Fitting an antibody Fv to a basic surface of DNA topoisomerase 1

A surface rich in arginine poses a double problem: a binder must accommodate charged groups that are already well solvated by water, while also fitting the nonpolar atoms around them. The site considered here, on DNA topoisomerase 1 (topA) from Thermoplasma acidophilum, mixed arginines with an aspartate and several hydrophobic side chains across a helix and neighbouring strands.

Target sequence: FRIIIAEKADAGRRIAYFLSGGQVKSHRAKGTSYLEFEYNGSKTYLIPLSGHIVEADFESGYSDWNKIDLSDLIDARIVKNIKNKVAYQTLQAFRGKVEEIVIATDYDREGELIGVEALDIIKEGKEEIRRAKFSAL

Starting Fv, heavy and light variable domains: VH: EVQLVQSGAEVKKPGATVKISCKVSGYTFTDYYIHWVQQAPGKGLEWMGRVDPESGETYYNQKFKDKATITADKSTDTAYMELSSLRSEDTAVYFCATEPWLRGYFDYWGQGTLVTVSS VL: DIQMTQSPSSVSASVGDRVTITCKASQDISSWVAWYQQKPGKAPKLLIYAASSLQSGVPSRFSGSGSGTDFTLTISSLQPEDFATYYCQQAYSYTFGGGTKVEIK

Folding the sequences together gives this model.
């Protein structure tokens, strides 16, 4: 089945309704949120995002900029903290279970970064990945 | 049984602020958008805005974006709408209503709260 | 914004009459329409969603039809409890129609 990553819940709903002709199931429970519909004979799920899913940070002990020697930052490990738990949990629930991932976030710097964040969480490397623009939204 | 129970009627003077509550029971509060709808005396229904109780994200009718502030408290399963700088034309019944997430229709409604603005 | 033009604004009818109410959207909204009934002093009640789907507990004399821009609510045989005001609502950005008051003739 197919996953579509959208930026914002309303844009995602509009995409889902456009593709399905209005036959959309919404799922929100247990820390997950997504839409389900049929498109071109394939079951399709759409995951709407509201901004960034993760943020970069340093390992514990490197987070207080007033106490850190700058030479130590060269050696610090960078980690990613979950910023949007619902989005993260939803993407994790689909990880390794999809054939095609469509990135439908806005065509700007922020939308591209959000799309990359989502891919890092959901893909295992066997998936077909596409980038789409839905201008009628 | 799903219920939306709103706070009681309010009488306010022009320039005042009012905060209306909408307590939800009978389902999972964060599974639904909470909307607010105005009905002025003898008039129809007008959508004001909504909140996603899970994220706190809001979306407003442009007409009301400088008048209304909509919030949700998921620890008490209660949504709020604050109306600022009240004027006599803000006299209306205000309803809260639920939308099953992204379904676009309002399946459950509160009983309404009359706000009267008079000098 | 998507405008919903509802007509007529009122209709006088008798028990047993067939009543038809229409809404026209300013742009194609597929089947994204809901219909509500409101009695004086009461909250609105959802009747129809997705243009034609009957809400649970709503009598089968209520039906909805339409797609695109033109939508219809029909009451096949008007009952005493059906005297109320009816509203359409587009589900895209939540605009209500102006309402139709169904009154006793």
């Amino acid at each position: 089945f197919r996953i579509i990553i959208a930026e914002k819940a309303d844009a995602g709903r509009r995409i889902a309704y456009f593709l399905s002709g209005g036959q959309v199931k919404s799922h929100r429970a247990k820390g997950t949120s997504y839409l389900e519909f049929e498109y071109n004979g394939s079951k399709t799920y759409l995951i709407p995002l509201s901004g960034h899913i993760v943020e970069a940070d340093f390992e514990s002990g490197y987070s207080d900029w007033n106490k850190i020697d700058l030479s130590d930052l060269i050696d610090a490990r960078i980690v990613k903290n979950i910023k949007n738990k619902v989005a993260y949990q939803t993407l994790q629930a689909f990880r390794g279970k999809v054939e095609e991932i469509v990135i439908a976030t806005d065509y700007d710097r922020e939308g591209e970064l959000i799309g990359v964040e989502a891919l890092d969480i959901i893909k295992e490397g066997k998936e077909e990945i596409r980038r789409a623009k839905f201008s009628a939204l | 049984e799903v219920q939306l129970v709103q706070s009681g009627a309010e009488v306010k003077k022009p320039g005042a602020t009012v905060k209306i509550s909408c307590k939800v029971s009978g389902y999972t509060f964060t599974d639904y958008y909470i909307h607010w709808v105005q009905q002025a005396p003898g008039k129809g229904l007008e959508w004001m805005g909504r909140v996603d109780p899970e994220s706190g994200e809001t979306y407003y009718n442009q007409k009301f974006k400088d008048k209304a502030t909509i919030t949700a408290d998921k620890s008490t399963d209660t949504a709020y709408m604050e109306l600022s700088s009240l004027r006599s034309e803000d006299t209306a019944v205000y309803f809260c209503a639920t939308e099953p997430w992204l379904r676009g229709y309002f399946d459950y409604w509160g009983q309404g709260t009359l706000v009267t603005v008079s000098s | 914004d998507i405008q919903m033009t509802q007509s007529p604004s009122s209709v006088s009818a008798s028990v047993g009459d067939r009543v038809t109410i229409t809404c026209k959207a300013s742009q194609d909204i597929s089947s994204w329409v809901a219909w509500y009934q409101q009695k004086p002093g009461k909250a609105p009640k959802l009747l129809i969603y997705a243009a034609s789907s009957l809400q649970s507990g709503v009598p089968s004399r209520f039906s909805g039809s339409g797609s695109g821009t033109d939508f219809t609510l029909t009451i096949s045989s008007l009952q005493p409890e059906d005297f109320a005001t009816y509203y359409c609502q587009q589900a895209y950005s939540y605009t209500f129609g102006g309402g139709t008051k169904v009154e006793i003739k």

All structures and effects on binding described here were computed, and none was measured. Residues are numbered sequentially along each chain, not by an antibody convention.

In the starting model, heavy Trp101 of CDR-H3 lay across the target's strands, while heavy Leu102 reached between helix and strand. Heavy Arg50 and Asp52 formed salt bridges with target Asp10 and Arg28, respectively. Light Trp32, Ala91 and Tyr92 met the helix bearing target Arg13, Arg14 and Tyr17. This Fv was the first working design.

Round 1. Lysine in place of heavy Arg103 and asparagine in place of light Tyr92 left predicted affinity essentially unchanged. The arginine had hydrogen-bonded to target Ser26, and the tyrosine had rested against target Arg14 while bonding through its backbone to Arg13. Both replacements made only glancing contact. New contacts from light Trp32 to target Gly22 and Val24 may have compensated. Neither substitution was kept.

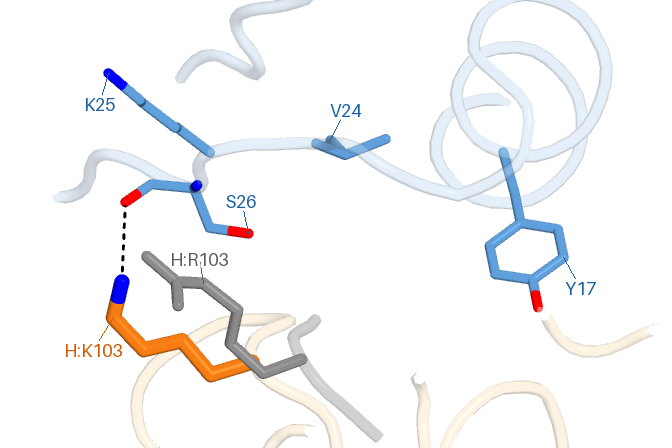
Lysine (orange) in place of heavy Arg103 (gray), with target Tyr17, Val24, Lys25 and Ser26 in blue. Only one of the repeated predictions is pictured each time, with dashes for its possible hydrogen bonds; the description keeps to bonds found in a majority of the models.

Round 2. With serine in place of heavy Arg103 and asparagine in place of light Tyr92, the modelled interface deteriorated sharply. The Fv could not be placed reliably and was set aside. It differed from the previous variant only at heavy position 103, suggesting that a long, positively charged side chain mattered there, at least once light Tyr92 was gone.

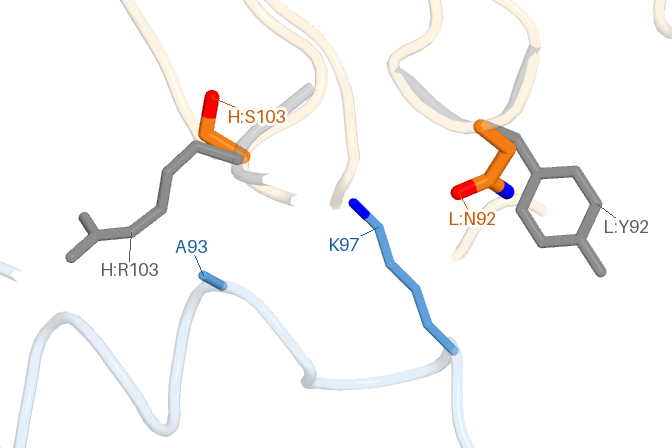
Serine in place of heavy Arg103 and asparagine in place of light Tyr92, with target Ala93 and Lys97 and the old binder superimposed on the new pose.

Round 3. Tyrosine in place of heavy Glu54, with asparagine in place of light Tyr92, probably lowered predicted affinity. The glutamate had lain against target Val86, but the new binding geometry was too uncertain to show what replaced that contact or which substitution mattered. The working design stood.

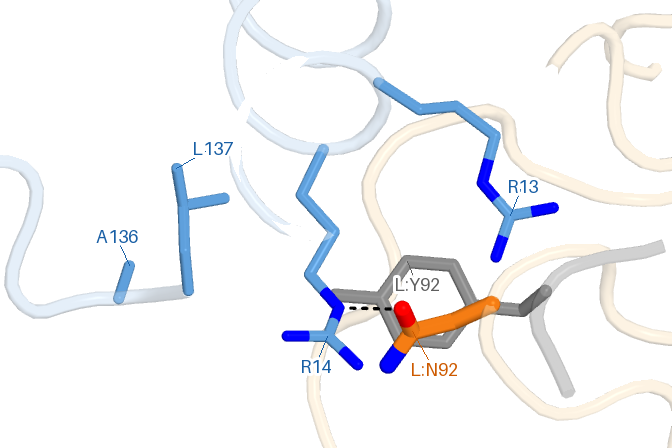
Asparagine in place of light Tyr92, with target Arg13, Arg14, Ala136 and Leu137.

Round 4. Tryptophan in place of heavy Tyr59 and asparagine in place of light Tyr92 brought a large predicted loss. Heavy Tyr59 had only grazed target Asp10. A bulkier ring may have fitted poorly beside that carboxylate, although no dependable model was available to support the idea. Both substitutions were dropped.

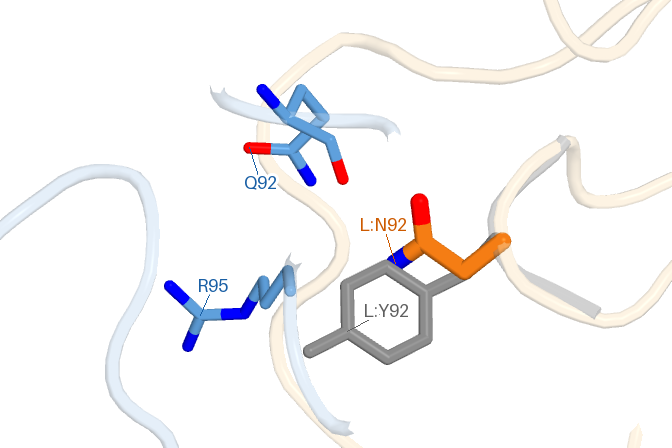
Asparagine in place of light Tyr92, with target Gln92 and Arg95 and the old binder superimposed on the new pose.

Round 5. With tyrosine in place of both light Ser30 and light Trp32, the Fv was predicted to bind better. In CDR-L1, the serine had scarcely reached target Gly21, whereas the new ring covered Tyr17, Gly21 and Gly22. Glycines leave their backbone exposed, which can suit a flat aromatic partner. At light position 32, tyrosine retained the contact with target Tyr17 and exchanged Arg14 for Arg13, to which it also hydrogen-bonded. Either change could have contributed, and both entered the working design.

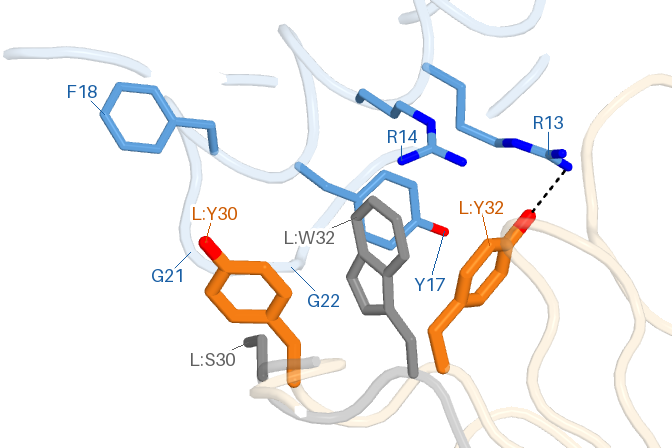
Tyrosines in place of light Ser30 and Trp32, with target Arg13, Arg14, Tyr17, Phe18, Gly21 and Gly22.

Round 6. Aspartate in place of light Tyr92 made predicted affinity much lower. The tyrosine had lain against target Arg14 and Tyr17. Aspartate lost the Tyr17 contact but formed a salt bridge with Arg14 and a backbone hydrogen bond to Arg13. Heavy-chain contacts shifted too, with heavy Arg103 leaving the backbone of target Ser26 for Tyr17 and Val24. The ion pair may not have repaid the loss of aromatic surface and the cost of stripping water from a carboxylate. The tyrosine was retained.

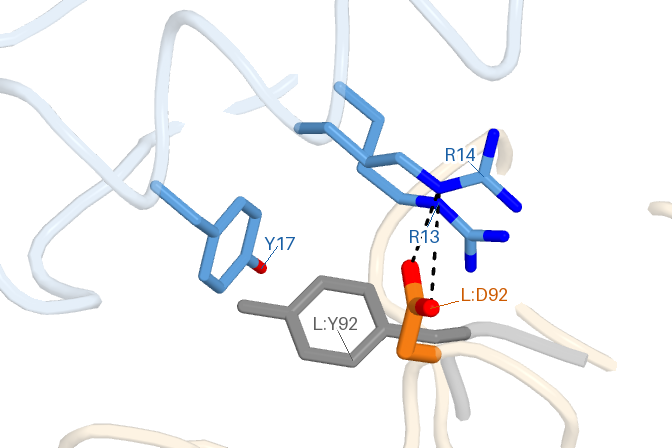
Aspartate in place of light Tyr92, with target Arg13, Arg14 and Tyr17.

Round 7. Asparagine in place of heavy Trp101 and methionine in place of light Tyr32 caused a large predicted loss. The tryptophan had spanned target Ser26 to Arg28, Ser33 to Leu35, and Pro48, a surface that a small amide could hardly cover. Methionine, in turn, lacked the ring and hydroxyl with which light Tyr32 had engaged target Tyr17 and Arg13. Either deficit was a plausible cause, but no trustworthy complex emerged, and the pair was rejected.

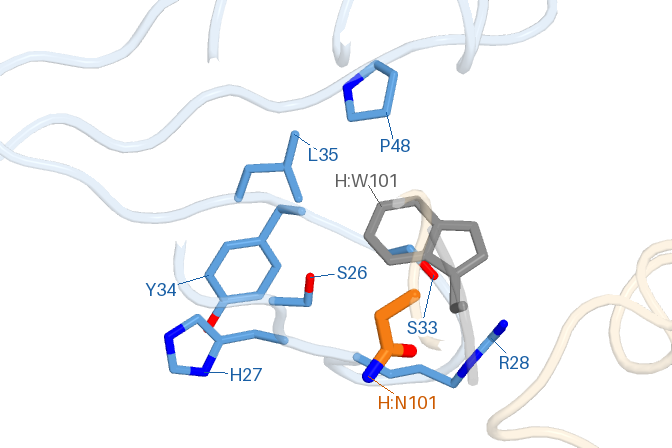
Asparagine in place of heavy Trp101, with target Ser26 to Arg28, Ser33 to Leu35, and Pro48.

Round 8. With tryptophan in place of light Tyr32 and asparagine in place of light Tyr92, the Fv was predicted to bind far worse. The two tyrosines had together covered target Arg13, Arg14 and Tyr17, and without them the Fv's position was uncertain. The same tryptophan and asparagine had been tolerated in round 1, so their effect apparently depended on the residues elsewhere. Both tyrosines stayed.

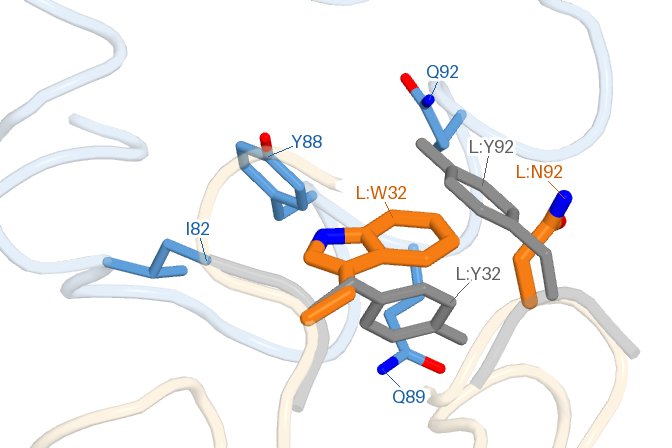
Tryptophan in place of light Tyr32 and asparagine in place of light Tyr92, with target Ile82, Tyr88, Gln89 and Gln92 and the old binder superimposed on the new pose.

Round 9. Arginine in place of heavy Tyr59 and asparagine in place of light Ser31 improved the modelled interface. The CDR-H2 tyrosine had rested against target Asp10; arginine preserved that contact and added a salt bridge, though it also approached the like charge of target Arg13. The asparagine brushed target Tyr17 and Gly22, where serine had made no consistent contact. The salt bridge seemed the likelier contributor, but it was not tested alone. Both substitutions were carried forward.

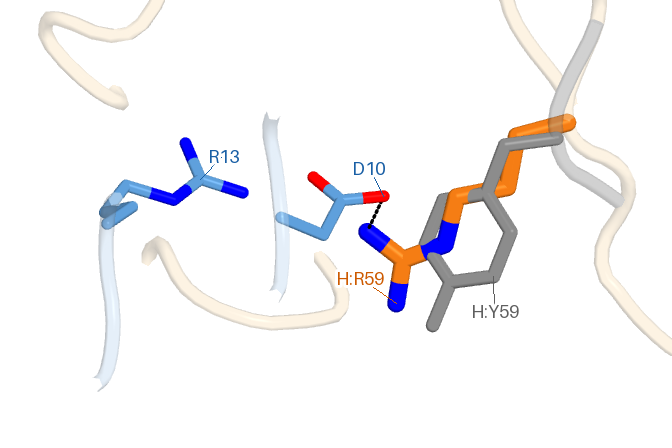
Arginine in place of heavy Tyr59, with target Asp10 and Arg13.

Round 10. The heavy chain received leucine in place of Glu57, proline in place of Trp101, phenylalanine in place of Leu102 and glutamine in place of Gly104, and predicted affinity was far lower. Heavy Glu57 had hydrogen-bonded to target Ser50, heavy Leu102 had fitted among target Ala9, Arg13 and Leu35, and the glycine had just reached Arg13. Removing the indole, restricting the backbone and enlarging two nearby residues could well have distorted CDR-H3. The variant had no well-defined placement and was discarded.

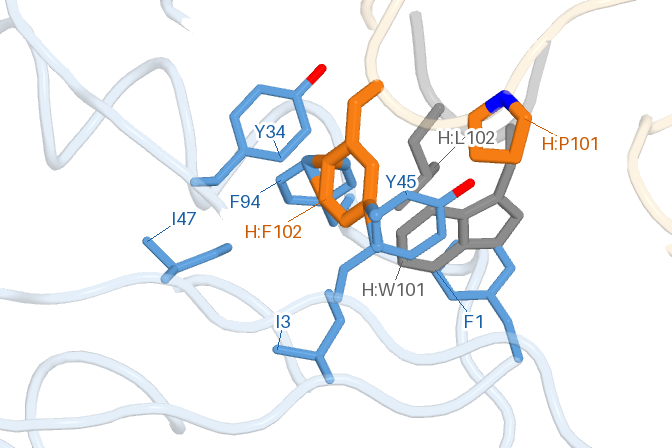
Phenylalanine in place of heavy Leu102 and proline in place of heavy Trp101, with target Phe1, Ile3, Tyr34, Tyr45, Ile47 and Phe94 and the old binder superimposed on the new pose.

Round 11. Aspartate in place of heavy Thr30, valine in place of heavy Asp52, methionine in place of heavy Leu102 and isoleucine in place of light Asn31 produced a steep predicted loss. Heavy Thr30 and Asp52 had both held target Arg28, by a backbone hydrogen bond and a salt bridge. Valine could not supply that charge, and methionine may have fitted the leucine's niche less well; the asparagine had been only marginally engaged. The new contacts could not be assigned with confidence, and none of the substitutions was adopted.

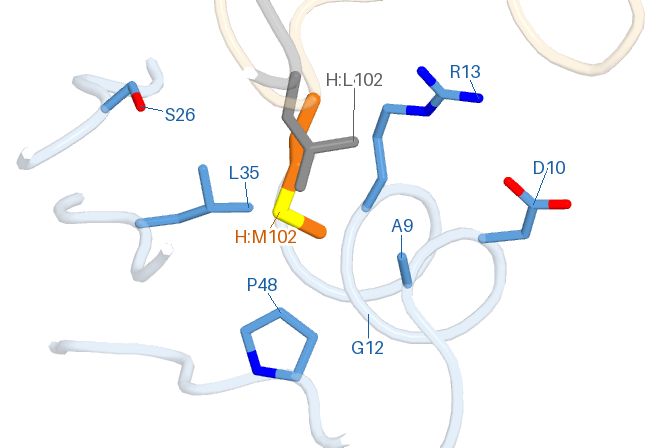
Methionine in place of heavy Leu102, with target Ala9, Asp10, Gly12, Arg13, Ser26, Leu35 and Pro48.

Round 12. Tyrosine in place of heavy Glu54, arginine in place of heavy Thr98, histidine in place of light Tyr32, serine in place of light Ala91 and aspartate in place of light Ser93 together gave a predicted gain. Heavy position 54 moved from target Val86 to the loop residues Lys30 and Gly31, while heavy Asp31 gained a hydrogen bond to the backbone of that lysine. Light position 93, previously unengaged, formed a salt bridge with target Arg14, achieving the pairing of round 6 without sacrificing light Tyr92. The histidine stayed against target Arg13 and Tyr17 without the tyrosine's hydrogen bond, light Ser91 kept the backbone bond to target Arg13, and heavy Arg98, like the threonine, made no lasting contact. Hydrogen bonds from heavy Glu57 and the light Tyr92 backbone were lost. No single substitution could be credited, and all five joined the working design.

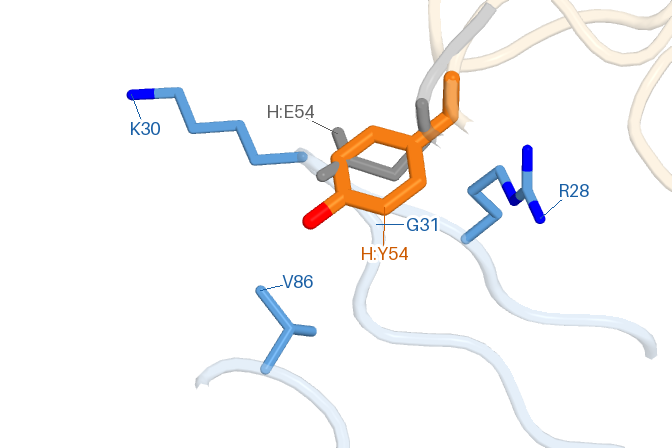
Tyrosine in place of heavy Glu54, with target Arg28, Lys30, Gly31 and Val86.

Round 13. With aspartate in place of heavy Thr30, threonine in place of heavy Trp101 and valine in place of light His32, the modelled interface deteriorated severely. Small branched residues replaced the rings that had covered the target's strands and helix, and the residue whose backbone had bonded to target Arg28 acquired a charge. Lost aromatic coverage was a reasonable explanation, although the complex was too poorly defined to confirm it. The working design was unchanged.

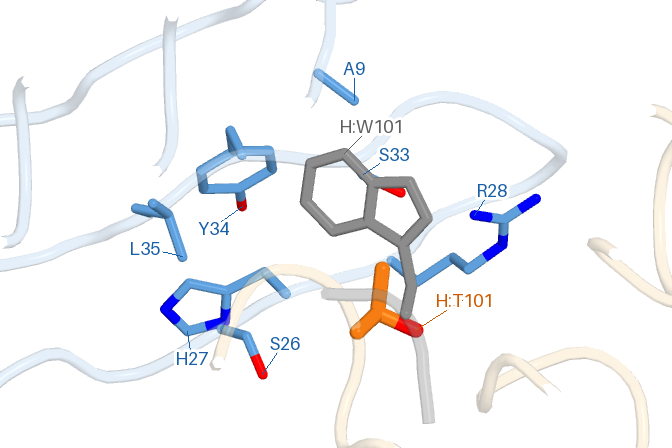
Threonine in place of heavy Trp101, with target Ala9, Ser26 to Arg28, and Ser33 to Leu35.

Round 14. Histidine in place of heavy Tyr108 and tyrosine in place of light His32 left predicted affinity slightly lower. Neither residue at heavy position 108 engaged the target consistently. Light Tyr32 recovered its hydrogen bond to target Arg13, but heavy Tyr54 shifted from target Lys30 to Val86, and heavy Asp31 lost its bond to that lysine. The local bond may have been outweighed by these distant changes, and the pair was not kept.

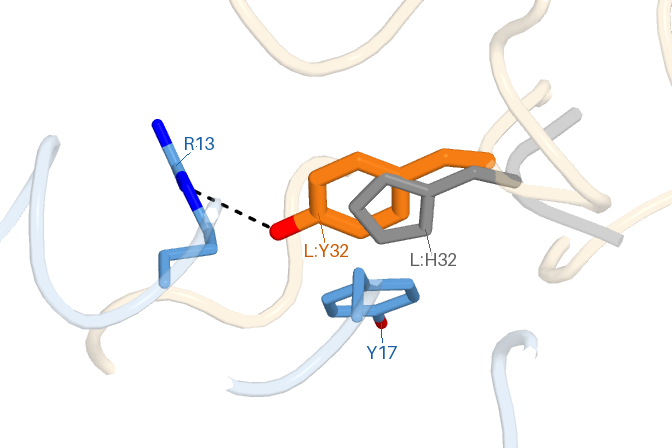
Tyrosine in place of light His32, with target Arg13 and Tyr17.

The best design was therefore that of round 12, carrying heavy Tyr54, Arg59 and Arg98 and light Tyr30, Asn31, His32, Ser91 and Asp93. It was predicted to bind far better than the starting Fv, with moderate confidence in the modelled interface.

Final Fv: VH: EVQLVQSGAEVKKPGATVKISCKVSGYTFTDYYIHWVQQAPGKGLEWMGRVDPYSGETRYNQKFKDKATITADKSTDTAYMELSSLRSEDTAVYFCAREPWLRGYFDYWGQGTLVTVSS VL: DIQMTQSPSSVSASVGDRVTITCKASQDIYNHVAWYQQKPGKAPKLLIYAASSLQSGVPSRFSGSGSGTDFTLTISSLQPEDFATYYCQQSYDYTFGGGTKVEIK

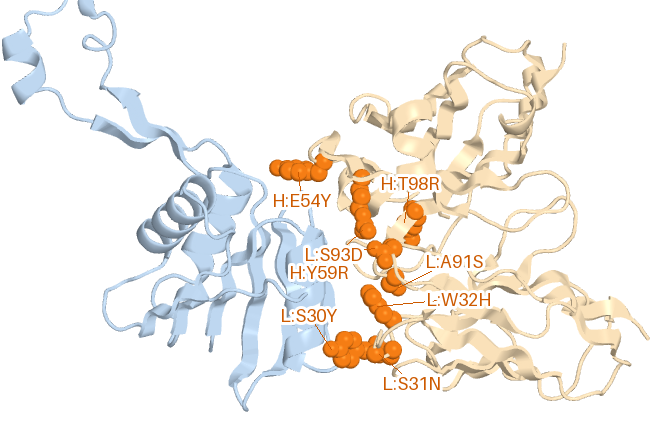
The final complex, with the target in pale blue, the binder in pale orange and side chains that differ from the start as orange spheres.

For this target, the predictions favored a hydrophobic centre of heavy Trp101 over the strands and heavy Leu102 beside the helix, with a long basic residue at heavy position 103. They favored rings at light positions 30, 32 and 92, around target Arg13, Arg14 and Tyr17. Complementary charges completed the preferred interface: heavy Asp52 for target Arg28, heavy Glu99 for target Arg13, light Asp93 for target Arg14, and heavy Arg50 and Arg59 for target Asp10. They argued against replacing heavy Trp101, shortening heavy Arg103 to serine or removing the ring at light position 32, although each was tried only alongside other substitutions. The clearest warning came from light Tyr92, where trading an aromatic contact for a salt bridge brought a large predicted loss; the favored design kept the ring and carried the charge on its neighbour.